Biochemist: A tyrosine on one helix of the target sits against both a loop and a helix of our 76-residue minibinder. The target is the BRCT domain of DNA ligase 3 from Dictyostelium discoideum.

Target: HLLSIFQECIIFLHDNVNDRETLKRYIIAYGGDISDSVNDKTTHLVASLPNNFSNVKPKDLFKSIINNNSKNNNNNNNNNNNGIIVNSLWLWDSINMSDLLDVKNYKL

Starting binder: MEIELPDGILTLTGAEKRKDRKGEEVILLRFTFKSKDGETIELPPFPRFRAGETLTPSQFEEIIEQIIELLEYLLR

Computed backbone of the complex, before any changes:
Amino acid sequence: HLLSIFQECIIFLHDNVNDRETLKRYIIAYGGDISDSVNDKTTHLVASLPNNFSNVKPKDLFKSIINNNSKNNNNNNNNNNNGIIVNSLWLWDSINMSDLLDVKNYKL
Amino acid sequence: MEIELPDGILTLTGAEKRKDRKGEEVILLRFTFKSKDGETIELPPFPRFRAGETLTPSQFEEIIEQIIELLEYLLR
């Protein structure tokens, strides 16, 4: 019986996250869900830092994905909080500590 | 230590101590799985609560059952 450390987490993984498929498997194994789109159910938006020295703002990493979902869905009535934007290290460190770590030190 | 599983060989590769959120010392066990197909997976640590004790057979069996369950997700 595996720990459910990602229980109630609905996680969107940005394309820039290394080992996305492996991370998806760990998230599901530990009780979490994968969001294929950014929507009002998404709790965490996970990305890697691009090129270490990029000036790209974290919210801009998800900008086009959020805009595309708005065109195809009817979820625009609320100014939705699409979840906490965090570094992918949050996932790896949580997995390796067998505990859901506080996002505080991983916010992008 | 090697453990034969239906889909490959599981090797206990190490142990480490760290403190949990309450400050209590826990032991984490590290395993590596080598599948019959040649894939090698370094598994995340599996915690046990009591530091300084030898694992009981029952505790070890529970860890192995968790590993088997996790591998079902990882090898899909």

How do they meet?

Structural biologist: Every structure here, and every rise, fall or tie in binding, is calculated rather than measured. That tyrosine is the target's Y26, flanked by binder P44, L70 and L74. The binder's helix also covers target H1, L2, R25, I28 and A29, while its loops and strands reach the target's stretch from I95 to D99. Edits are numbered on the binder, and each mutant is compared with the incumbent, the best design so far.

Biochemist: What do R18Q, E69D, Y73R and R76A do?

Structural biologist: Computed binding goes down sharply, leaving no reliable pose. R18 starts out hydrogen-bonded to the target's N96 backbone, and E69 to the backbone of H1 and L2. Y73 lies against target L2, I28 and A29, a nonpolar patch that probably suits a ring better than a charge, though the blame could lie with any edit.

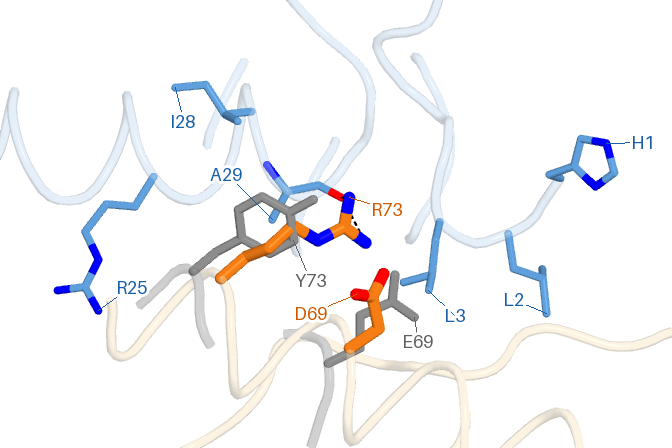
Binder Y73R and E69D near target L2, I28 and A29, with old side chains gray, new ones orange and target residues blue. Dashes in these pictures mark polar contacts in a single prediction; the text goes by what most predictions agree on, which may be fewer bonds.

Biochemist: And E42D, P44V, E69R and L74W?

Structural biologist: The set is computed to be strongly unfavorable, and its placement is uncertain. In the incumbent, P44 rests on target Y26 and I95, and L74 on Y26. Valine frees the loop backbone, tryptophan adds bulk, and E69R reverses a charge; any could be responsible.

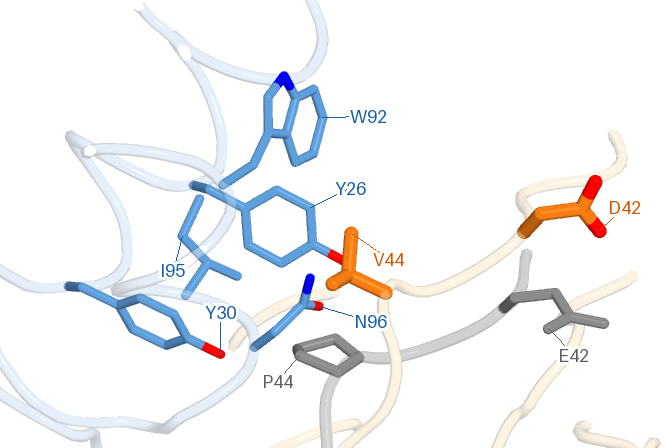
Binder P44V and E42D beside target Y26, Y30 and I95.

Biochemist: How about L43I, Q66N, E69Y and R76K?

Structural biologist: They are predicted to diminish binding greatly, with no trustworthy complex to inspect. Q66 and E69 both normally touch target L2. Replacing E69 is common to all three mutants so far, which is suggestive, but it never changes alone.

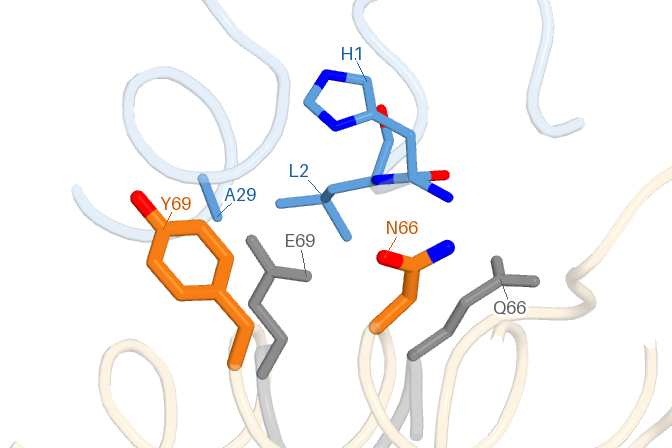
Binder E69Y and Q66N near target H1, L2 and A29.

Biochemist: What happens with P45L, P47V and L74I?

Structural biologist: Computed binding goes down. I74 keeps the backbone hydrogen bond to target R25 and the contact with Y26. But L45 loses proline's packing against target N96 and its backbone bond to S98, and V47 leaves S98 too. New contacts elsewhere apparently don't compensate, so the starting design stays.

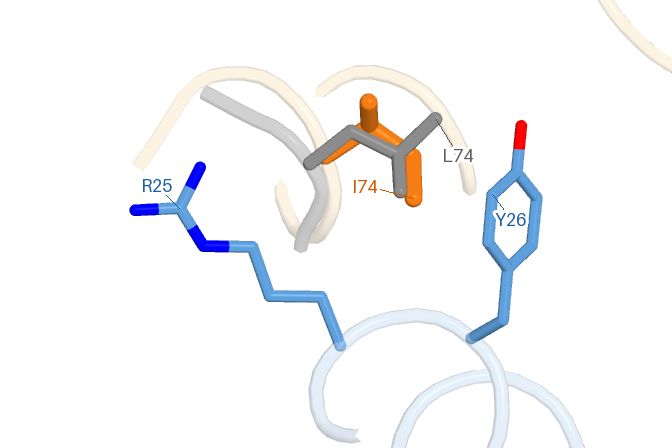
Binder L74I beside target R25 and Y26.

Biochemist: And L70K alone?

Structural biologist: That edit is computed to be highly unfavorable, and no dependable pose emerges. The leucine nestles against target L2 and Y26. Lysine would put a charge among those greasy surfaces, where shedding its water is presumably costly.

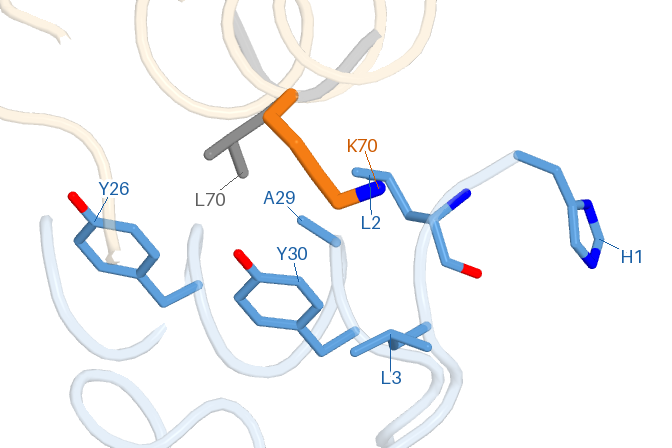
Binder L70K, overlaid on the earlier design's pose, among target L2, Y26, A29 and Y30.

Biochemist: What about Q66D with E72S?

Structural biologist: The pair is predicted to boost binding and becomes the incumbent. Q66 simply leans on target L2, whereas D66 also touches H1 and hydrogen-bonds to its backbone. An acid may suit the start of the target chain. Position 72 makes no lasting contact either way, although its contribution can't be excluded.

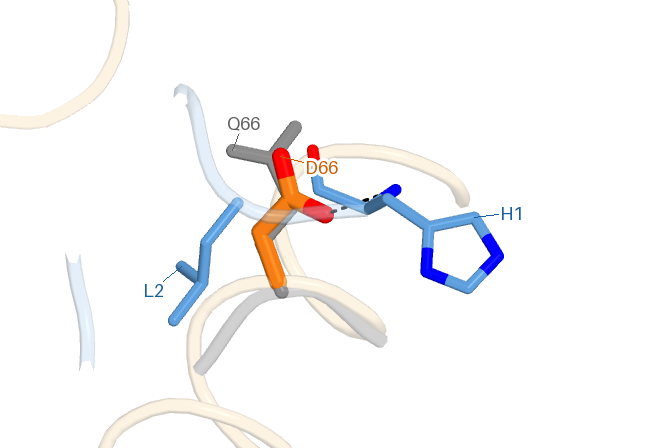
Binder Q66D next to target H1 and L2.

Biochemist: On that background, L74A and R76E?

Structural biologist: Computed binding goes down steeply, and the docking becomes unreliable. Alanine would remove most of the side chain covering target Y26. Position 76 only grazes target R25, so I suspect L74A, but the two aren't separated.

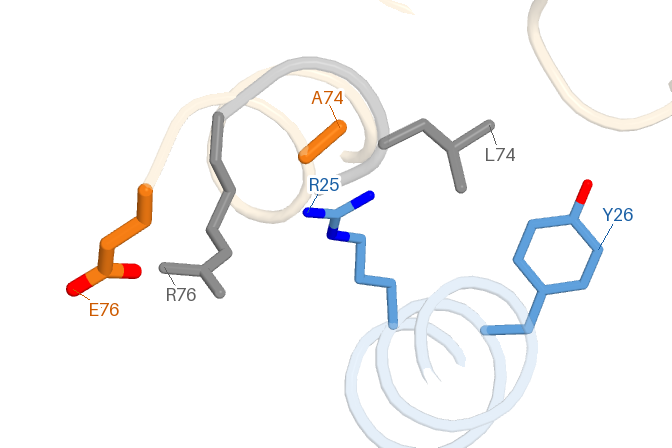
Binder L74A and R76E near target R25 and Y26.

Biochemist: Does D66E matter?

Structural biologist: Predicted binding is essentially unchanged, so D66 stays. The longer glutamate only brushes target H1 and L2, losing the hydrogen bond to H1. Binder E69 loses its bond to L2, while R18 recovers one to N96. Perhaps these offset each other, or the shared negative charge matters more than exact geometry.

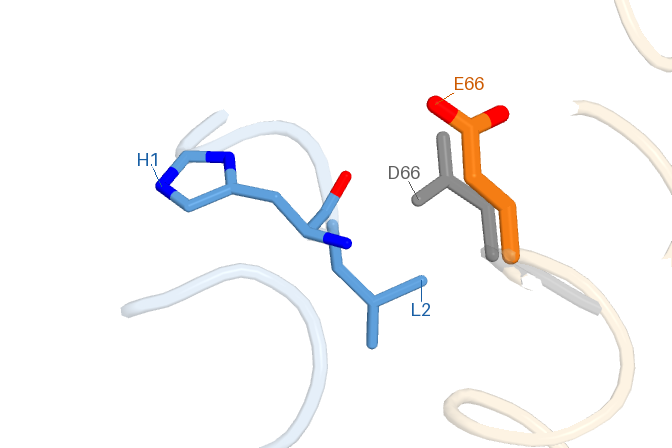
Binder D66E beside target H1 and L2.

Biochemist: And P44M, P45V, D66E and L74Y together?

Structural biologist: This mutant is computed to be very unfavorable, with no credible pose. Since D66E alone is neutral, suspicion falls on the rest. The prolines fit against target Y26, I95 and N96 and probably stiffen their loop, while tyrosine at 74 might crowd Y26.

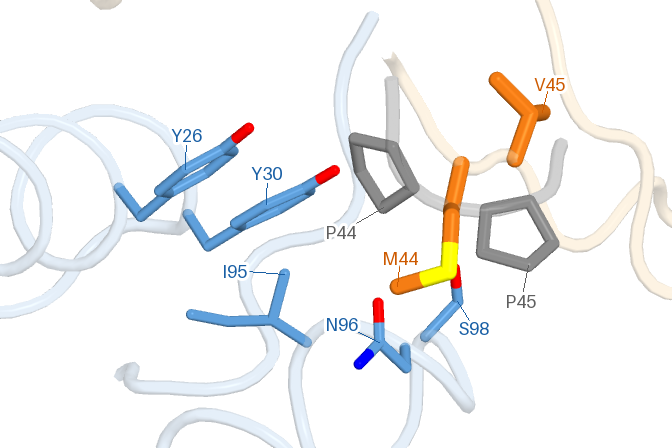
Binder P44M and P45V, overlaid on the earlier design's pose, near target Y26, I95 and N96.

Biochemist: What comes of D7Q, E62N and R76Q?

Structural biologist: Computed binding goes up, and all three are carried forward. Each swaps a charge for a neutral amide. Yet positions 7 and 62 stay clear of the target, and Q76 skims R25 as the arginine does, so contacts don't explain the gain.

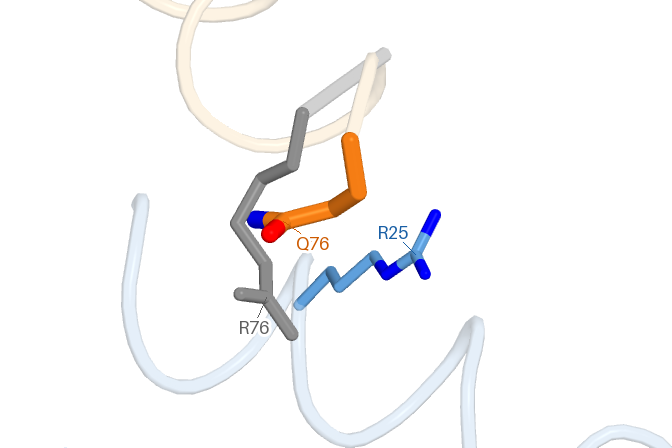
Binder R76Q beside target R25.

Biochemist: How do Q7N, D37N and I67V fare?

Structural biologist: Computed binding holds about level, and the incumbent stands. These are modest substitutions, two in loops and one in the helix, with no persistent target contact before or after.

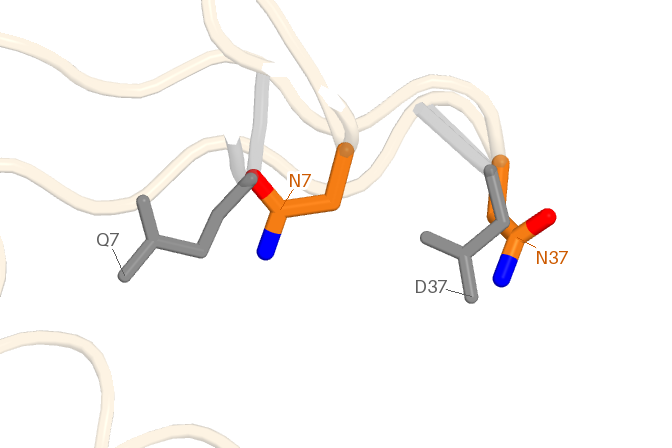
Binder Q7N and D37N, with no target residue close enough to draw.

Biochemist: And L28H, T40I, P47E and R50L?

Structural biologist: The combination is computed to be favorable and takes over as incumbent. Binder L28 and P47 give up glancing contacts with target N96 and S98, and none of the new side chains steadily touches the target. Binder R21 gains packing against M97, so the benefit may be indirect; no single edit can claim it.

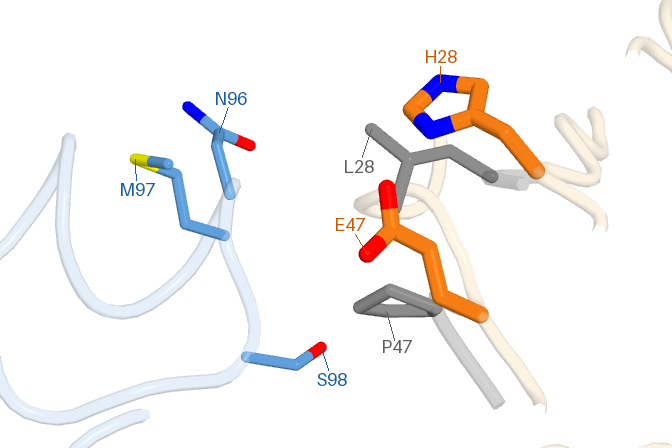
Binder P47E and L28H near target N96, M97 and S98.

Biochemist: What does F49I do?

Structural biologist: It is predicted to boost binding, and it is kept. Neither residue has a sustained target contact. Isoleucine favors strands and might settle this one, but that is conjecture.

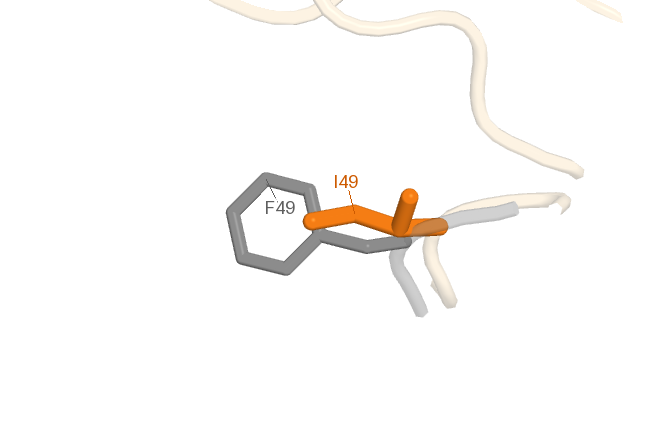
Binder F49I, with no target residue within drawing range.

Biochemist: And I63V?

Structural biologist: The edit is computed to be neutral, so I63 remains. It trims a methyl group from a helix position that doesn't engage the target with either side chain.

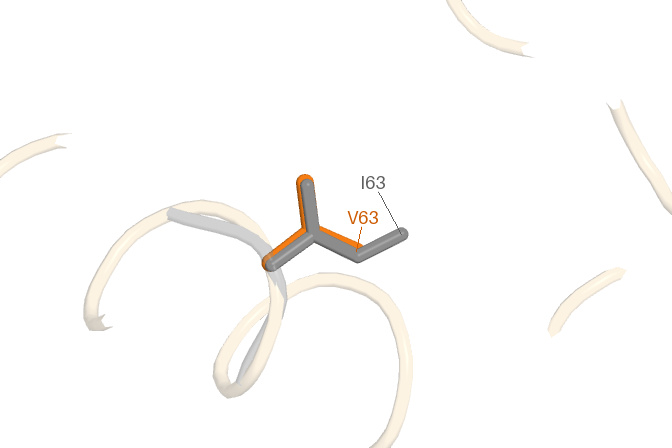
Binder I63V, with no target residue near enough to show.

Biochemist: What about E69Q, Y73W and Q76M?

Structural biologist: Computed binding goes down a long way, although the contacts largely survive. Q69 still hydrogen-bonds to the target's L2 backbone, W73 still covers I28 and A29, and M76 adds a backbone bond to R25. Binder D66 gains a bond to L2, while L70 loses its contact with target Y30. The missing charge or larger ring could matter, but the contacts hardly account for such a drop.

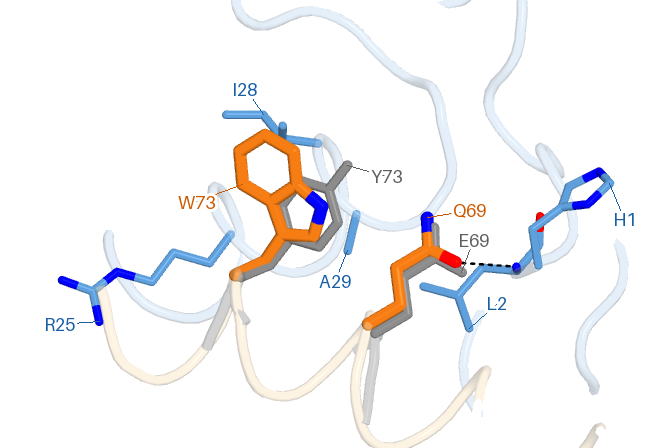
Binder Y73W and E69Q near target H1, L2, I28 and A29.

Biochemist: And R21Y, D66I and L70W?

Structural biologist: They are predicted to diminish binding severely, and the pose is no longer well defined. Tyrosine can't reproduce R21's salt bridge to target D99, nor isoleucine's side chain D66's hydrogen bond to H1. Tryptophan may also overfill L70's place among target L2, Y26 and Y30. Their separate costs are unknown.

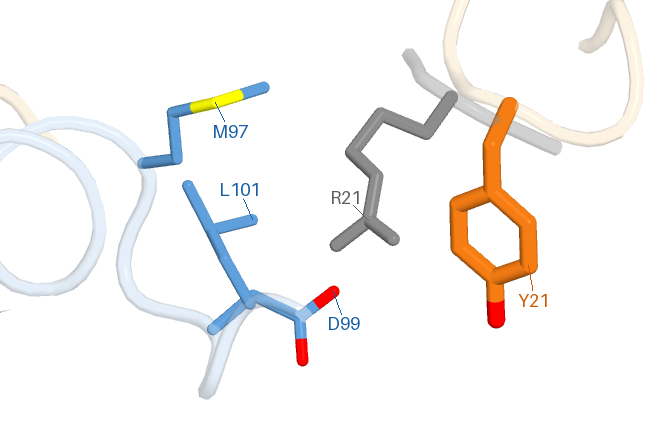
Binder R21Y, overlaid on the earlier design's pose, beside target M97, D99 and L101.

Biochemist: Which design comes out best overall?

Structural biologist: The one carrying D7Q, L28H, T40I, P47E, F49I, R50L, E62N, Q66D, E72S and R76Q. Its predicted binding is far above the starting design's, and its interface is modelled with confidence.

Final binder: MEIELPQGILTLTGAEKRKDRKGEEVIHLRFTFKSKDGEIIELPPFERILAGETLTPSQFENIIEDIIELLSYLLQ

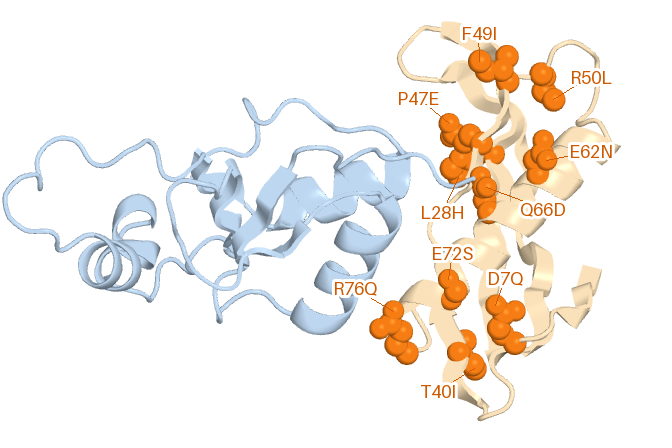
The final complex, with the target pale blue, the binder pale orange and side chains that differ from the start as orange spheres.

Biochemist: So what does this target want from a binder?

Structural biologist: The predictions favor a snug nonpolar center: binder L70 against target L2, Y26 and Y30, L74 against Y26, Y73 over I28 and A29, and prolines at 44 and 45 against Y26, I95 and N96. At the edges they favor charge, with aspartate or glutamate at 66 and glutamate at 69 near target H1 and L2, and R21 paired with target D99.

The clearest thing to avoid is lysine at 70. Enlarging the central side chains, shrinking L74, or replacing those prolines, E69 or R21 also looks risky, though that evidence comes from combined edits. With those positions preserved, the predictions leave room for gains away from the interface, as with F49I.